The target was a bacterial GCN5-related N-acetyltransferase.

Target sequence: MAICLQPAQRQHLDELLFFVRAYHKYEGIQLSDEVRRDAVISLLGNSAFGRIFLIRLDAELIGYVAISFGFSIEFGGRDAFIDEIFISSEYRGSGYGREALALMKAEVARHDIKALHLEVARTNKRAQQLYRSLGFSEREKYFLMSTEIFGVKG

Starting binder: SRRVFANLLVRVEGGEIRILEGYVTDRDIELLDYTDDEIRAIDVRPVLAEGKQVSPGRYLVRVELR

The two are predicted to dock like this:
């Protein structure tokens, strides 16, 4: 009856990728299958980059959480960013996303992580309210700004 | 010529077959003009026996779409 977080391993890749694709489709993220697969494999194989956790309801895989690790002088140490979180559509609306987030907070606290970050769409008021109830605060003074970096290969 | 496939994660439990997630491709390119309802309505029974089991009761199934 309770959900748990299970570290993902290479043997989970094929089923995990279906959920990752579903999340990307929902979010409008455009990646080729090759790039998506390679990114997931890289994260699974490099614990310094972050972690992927399977979300299980009893024995059933219902989603995943991907986090990346960083370091923040401002927060005095290592931090983590929730890069992706997904619950399969069949299991949404039952509080499992909230429970998975609470479990993720506990997980990073055990590993000397000083801050946990996420992004949420400005229009997603329900998710914003959920995150505030879990102790997240908006950093209203700042924008997140990004530029893609394209490599040159020789 | 174009060959379009639905790539499906299917659950089989108690005689019930459900499509949990899926996407449609033409070769390596995902086709984004299929709705979730259209994908979940695909009949997997003709190819279910050819599915790859990935966990108890769960199969990866590929269906060629006309």
């Amino acid at each position: 009856m309770a959900i748990c977080l299970q570290p993902a391993q290479r043997q989970h890749l094929d089923e995990l990728l279906f959920f990752v694709r579903a999340y990307h489709k929902y979010e409008g993220i455009q990646l080729s299958d090759e790039v998506r697969r390679d990114a997931v494999i890289s994260l699974l194989g490099n614990s310094a980059f972050g972690r992927i956790f399977l979300i299980r309801l009893d024995a059933e895989l219902i989603g995943y959480v991907a986090i990346s690790f960083g370091f923040s002088i401002e927060f005095g140490g290592r931090d983590a960013f929730i890069d992706e979180i997904f619950i399969s559509s069949e299991y949404r609306g039952s509080g499992y996303g909230r429970e998975a987030l609470a479990l993720m907070k506990a997980e990073v606290a055990r590993h000397d992580i000083k801050a946990l970050h996420l992004e949420v769409a400005r229009t997603n008021k329900r998710a914003q309210q959920l995150y505030r109830s879990l102790g997240f605060s908006e950093r209203e003074k700042y924008f997140l700004m990004s530029t893609e970096i394209f490599g040159v290969k020789g | 010529s174009r060959r379009v496939f639905a790539n499906l994660l299917v659950r089989v439990e108690g005689g019930e077959i459900r499509i949990l997630e899926g996407y449609v491709t033409d070769r390596d390119i995902e086709l984004l003009d299929y709705t979730d309802d259209e994908i979940r309505a695909i009949d997997v029974r003709p190819v279910l026996a050819e599915g790859k089991q990935v966990s108890p009761g769960r199969y990866l199934v590929r269906v060629e779409l006309r």

Every structure and binding outcome described here was computed, not measured.

Trial 1 made the edit R58Q in the fourth strand of the starting binder, which could not be placed reliably on the target. The result was a large predicted gain, and the variant became the parent. Q58 lay against target E60 and L61 and hydrogen-bonded to the L61 backbone. Its amide probably supplied an anchor that the longer, charged arginine could not.

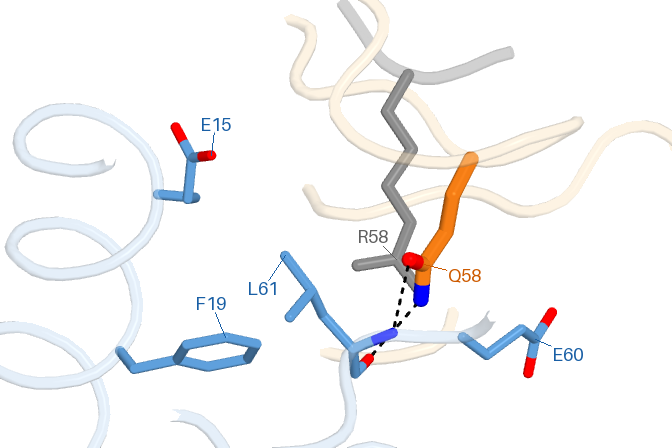
R58Q is shown with the old side chain in gray, the new one in orange, and target E15, F19, E60 and L61 in blue. The close-ups each come from a single predicted structure, whose polar contacts are dashed; the text goes by what most predictions agree on, which may be fewer bonds.

Trial 2, L32W, enlarged a loop residue that only grazed target K25. It underperformed the parent in silico. The tryptophan reached target K25 and Q30, and new polar contacts formed elsewhere, but binder L20 lost its backbone hydrogen bond to target E90 and its contact with Y91, while binder E21 lost its salt bridge to target R92. The bulky ring may have shifted the binder away from more useful interactions.

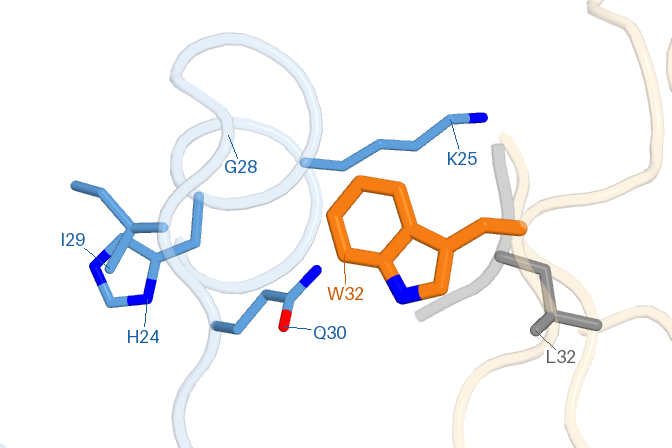
L32W is shown with target H24, K25, G28, I29 and Q30.

In trial 3, V54T altered a third-strand valine that rested on target E15 and L61. The variant was predicted to bind far worse and had no dependable placement. Threonine is nearly the same shape as valine, so the likely problem was a hydroxyl where the target favored a methyl group.

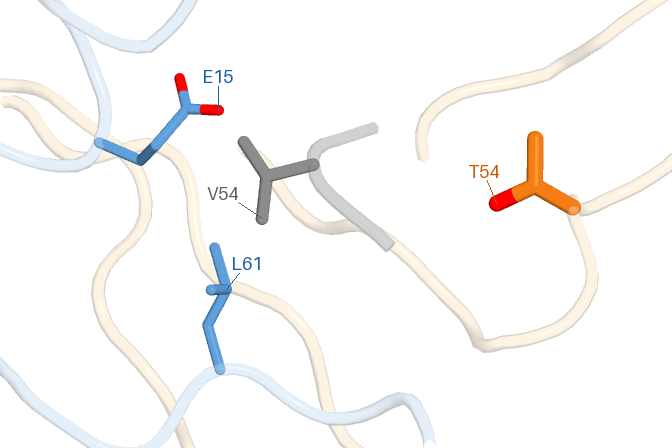
V54T is overlaid on the parent's pose beside target E15 and L61.

Trial 4 tested P56I at a loop proline in contact with target A59. A large predicted loss followed, leaving the binding mode uncertain. Proline restricts the backbone, and here it may have shaped the turn that presents binder V54 and Q58.

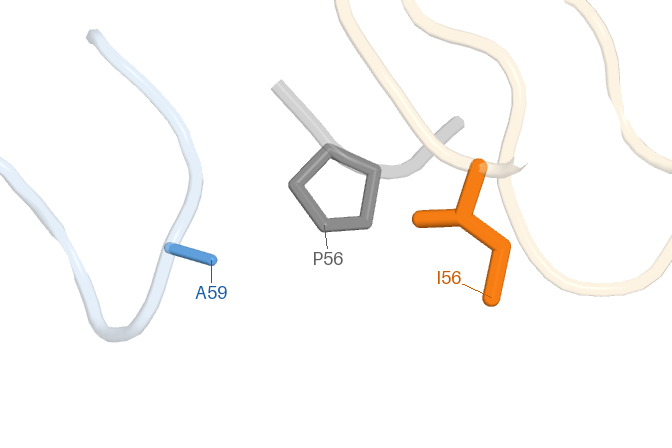
P56I appears next to target A59.

Trial 5, L8D, replaced a first-strand leucine that made only glancing contact with target F18. It underperformed by a wide margin in silico, yielding no credible complex. So slight a contact hardly explains this; a charge in place of leucine may instead have disturbed the binder's own fold.

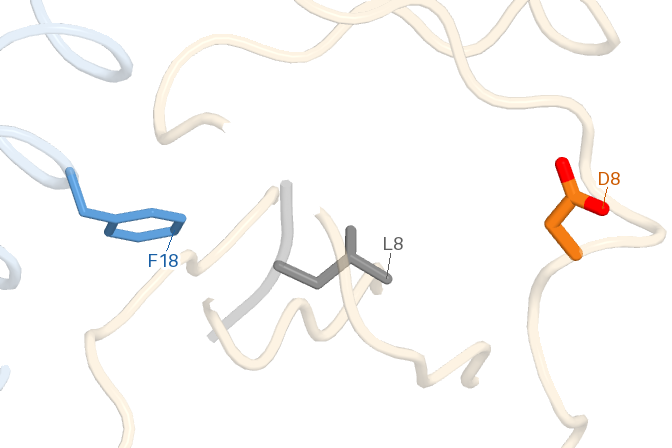
L8D is overlaid on the parent's pose near target F18.

In trial 6, R18H changed a second-strand arginine that leaned on target E90 and formed a salt bridge with it. Predicted binding was essentially unchanged, and the parent was retained. The histidine made no consistent target contact, suggesting that this salt bridge was dispensable, perhaps because binder R40 also paired with target E90.

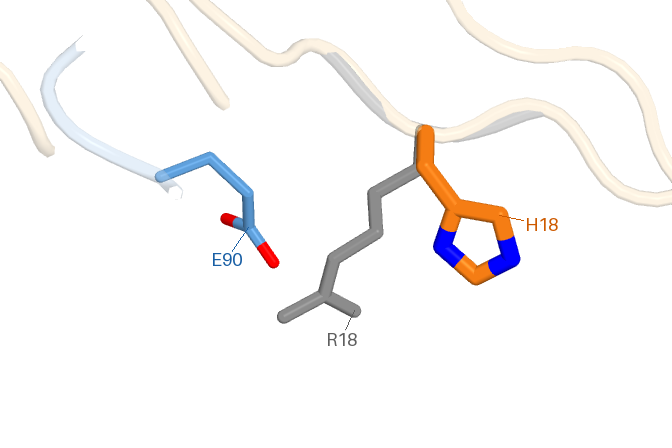
R18H is drawn with target E90.

Trial 7 returned to the valine against target E15 and L61 with V54Y. This produced a large predicted loss, with no well-defined complex. Tyrosine was probably too big for the space. Together with the threonine result, this pointed to a site suited to a compact, nonpolar side chain.

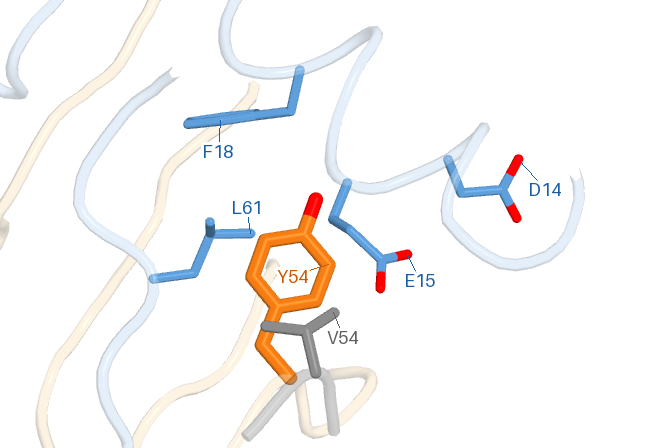
V54Y is shown among target D14, E15, F18 and L61.

Trial 8, N7D, put a charge on a first-strand residue that brushed target F18. The variant ran about level with the parent in silico and was not carried forward. D7 sat more fully against target F18, while binder S55 lost its hydrogen bonds to target R56 and the A59 backbone. Either these changes offset each other or neither mattered much.

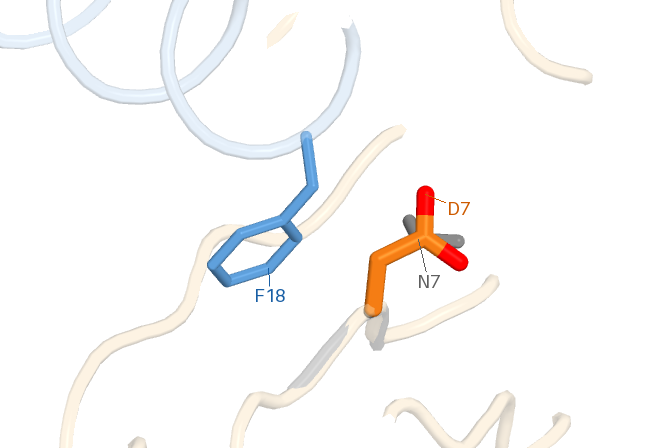
N7D appears beside target F18.

In trial 9, R11K replaced a first-strand arginine that formed a salt bridge with target E60 and a hydrogen bond with Y91. Predicted binding held steady, so the parent stayed. Lysine lay along target E60 and preserved the salt bridge, although the Y91 bond disappeared, as did the packing of binder R18 against target E90. The positive charge seemed to be what counted.

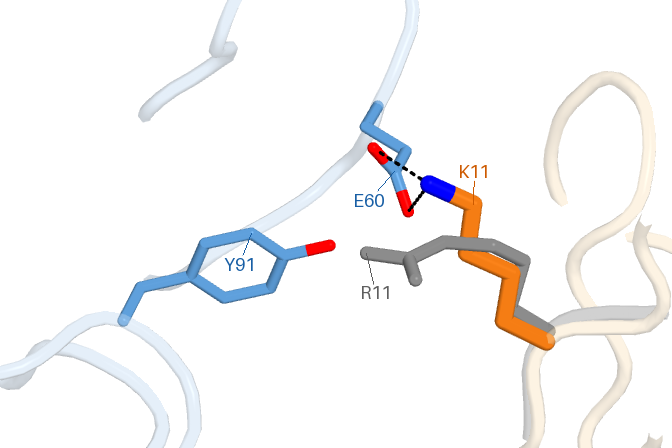
R11K is shown with target E60 and Y91.

Trial 10, R11A, cut the same partner of target E60 and Y91 back to a methyl group. The edit was predicted to diminish binding sharply. Alanine held no lasting contact, and binder R18, K52 and Q58 lost their packing against target E90, D14 and L61, respectively. Since lysine had been tolerated, a long, basic side chain reaching target E60 probably helped seat the wider sheet.

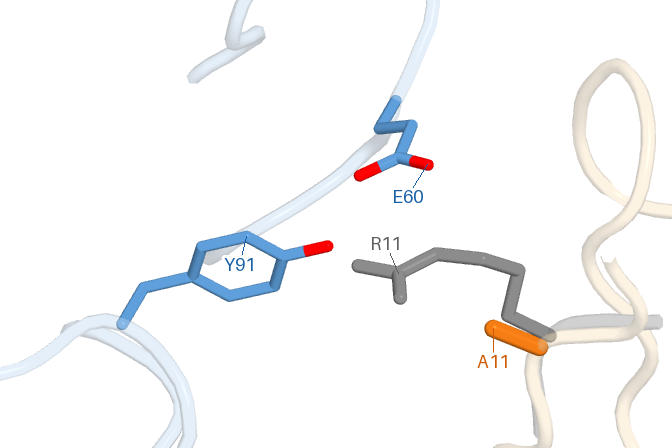
R11A is drawn alongside target E60 and Y91.

Trial 11 made E21F in the second strand, where the glutamate touched target F18, A22, F86 and S88, hydrogen-bonded to the S89 backbone and paired with R92. The variant was predicted to bind much worse. Phenylalanine kept the packing and added target F19, but could make neither polar interaction. Despite some new contacts elsewhere, the backbone of binder L20 also lost its hydrogen bonds to target S89 and E90. Extra hydrophobic contact apparently could not replace this polar network, even among aromatic neighbors.

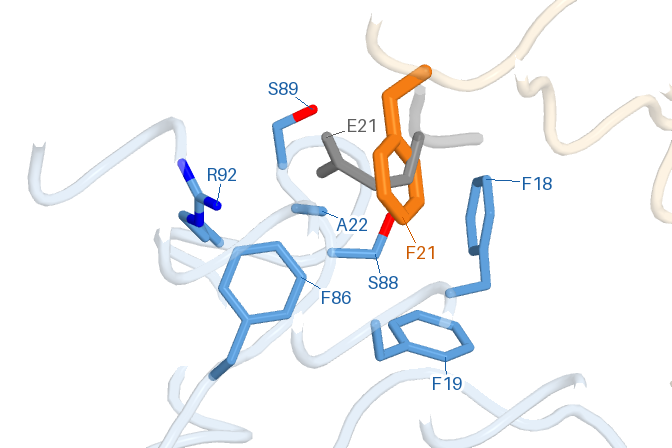
E21F is shown amid target F18, F19, A22, F86, S88, S89 and R92.

In trial 12, Q58N shortened the glutamine that lay against target E60 and L61 and bonded to the L61 backbone. The predicted loss was large, and the binder no longer docked convincingly. Asparagine carries the same amide on a chain one methylene shorter, so it probably fell short of the target backbone. Given the starting arginine, both reach and chemistry appeared to matter.

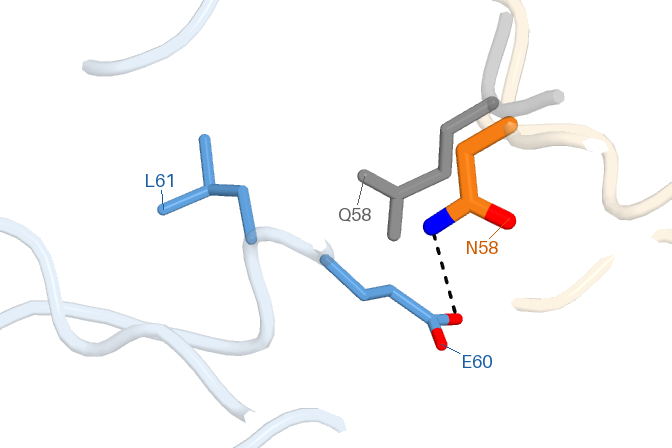
Q58N appears with target E60 and L61.

Trial 13, R40W, changed a helix residue that hydrogen-bonded to target S89 and formed a salt bridge with E90. It greatly underperformed the parent in silico, and its position on the target was unresolved. Tryptophan cannot form that salt bridge, and its rigid ring may also have fitted poorly against this polar patch.

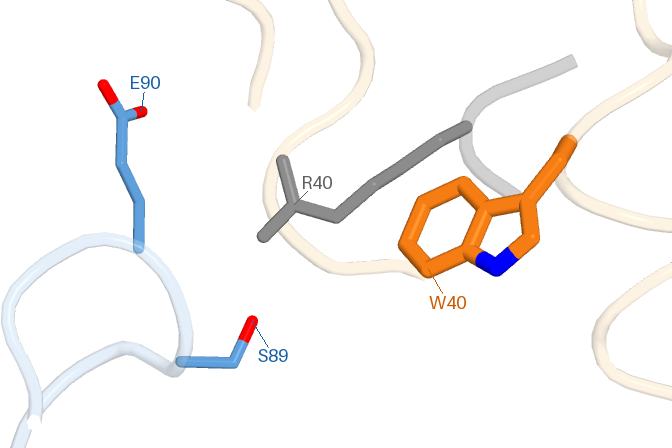
R40W is shown beside target S89 and E90.

In trial 14, I19V trimmed a second-strand isoleucine in marginal contact with target E90. Predicted binding was far worse. Valine had no persistent target contact, and neighboring binder L20 lost its backbone bond to target E90 and its packing against Y91. Binder E21 gained a hydrogen bond to target S88 but drew away from A22. The isoleucine may have supported the strand through packing within the binder.

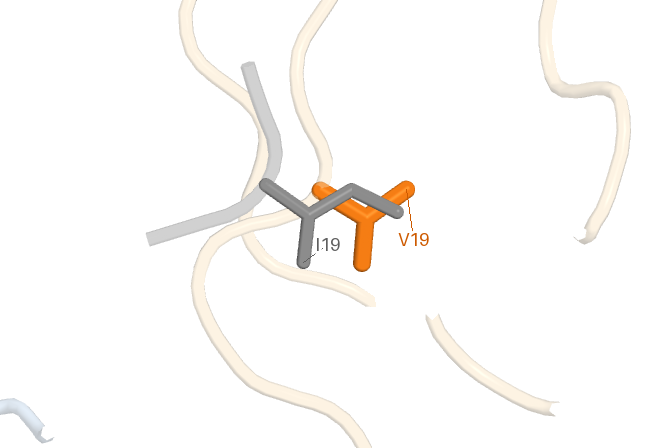
I19V is shown with no target residue near enough to draw.

Trial 15 introduced L31F at a loop leucine resting against target H24 and K25. The variant outperformed the parent in silico and took its place. F31 kept the contact with target K25 and met R21 in place of H24. Its flat ring plausibly offered a better surface for those long, basic side chains.

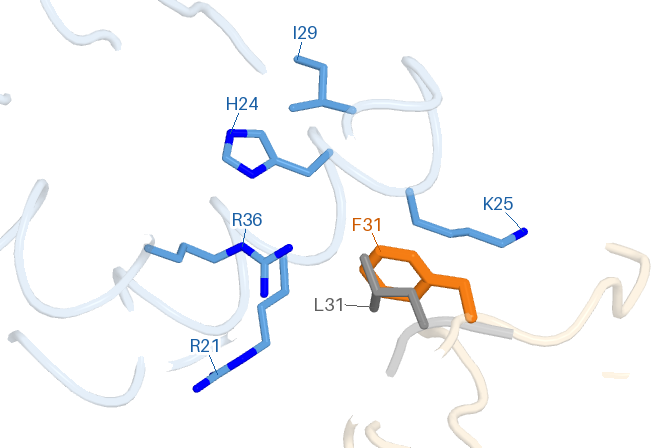
L31F is drawn with target R21, H24, K25, I29 and R36.

Trial 16, R27E, reversed the charge of a loop residue with no regular target contact. The edit was predicted to boost binding and was kept. E27 did not engage the target either, but binder I29 now rested against target D33. Direct contacts at the edited site did not explain the result; a shift in the loop, or a better charge match with target R21 and K25, may have contributed.

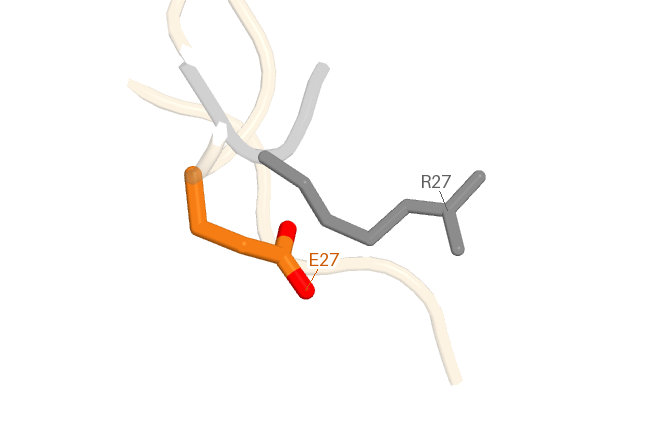
R27E is shown without target residues, none being close enough to draw.

The best design overall carried R27E/L31F/R58Q. It had a confidently modelled interface and was predicted to bind far better than the start.

Final binder: SRRVFANLLVRVEGGEIRILEGYVTDEDIEFLDYTDDEIRAIDVRPVLAEGKQVSPGQYLVRVELR

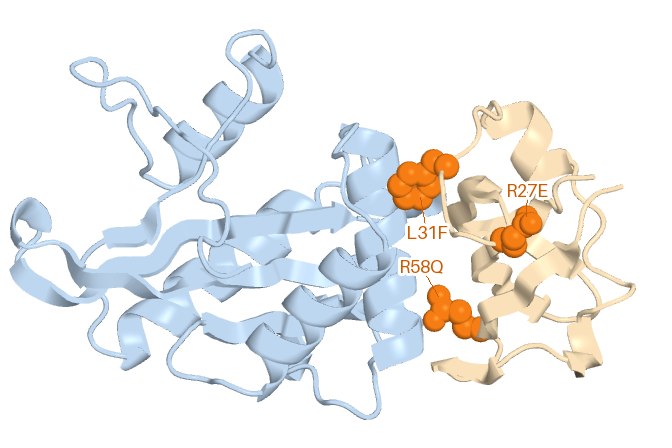
The whole final complex is shown with the target in pale blue, the binder in pale orange and the R27E/L31F/R58Q side chains as orange spheres.

Around target E60 and L61, the predictions favored a closely fitted group of binder residues: glutamine at 58 to reach the target backbone, a compact nonpolar valine at 54, proline at 56, and arginine or lysine at 11. Along target S89 to R92, they favored glutamate at binder position 21, arginine at 40, and a backbone hydrogen bond from binder L20 to target E90. Each modelled complex that lost this bond underperformed, even when it gained other contacts. In the binder's loop, phenylalanine at 31 was preferred against target R21 and K25, and glutamate was preferred to arginine at 27. Binder L9, Y23 and L60 covered target F18, and binder K52 paired with target D14 and E15, although none of these was varied.

Binder positions 7 and 18 each tolerated the one substitution tried. The predictions argued against polarity or bulk at 54, a shorter amide or arginine at 58, loss of charge at 11, 21 or 40, and tryptophan at 32. They also favored keeping binder L8 and I19, which scarcely met the target but may have held the contacting strands in place.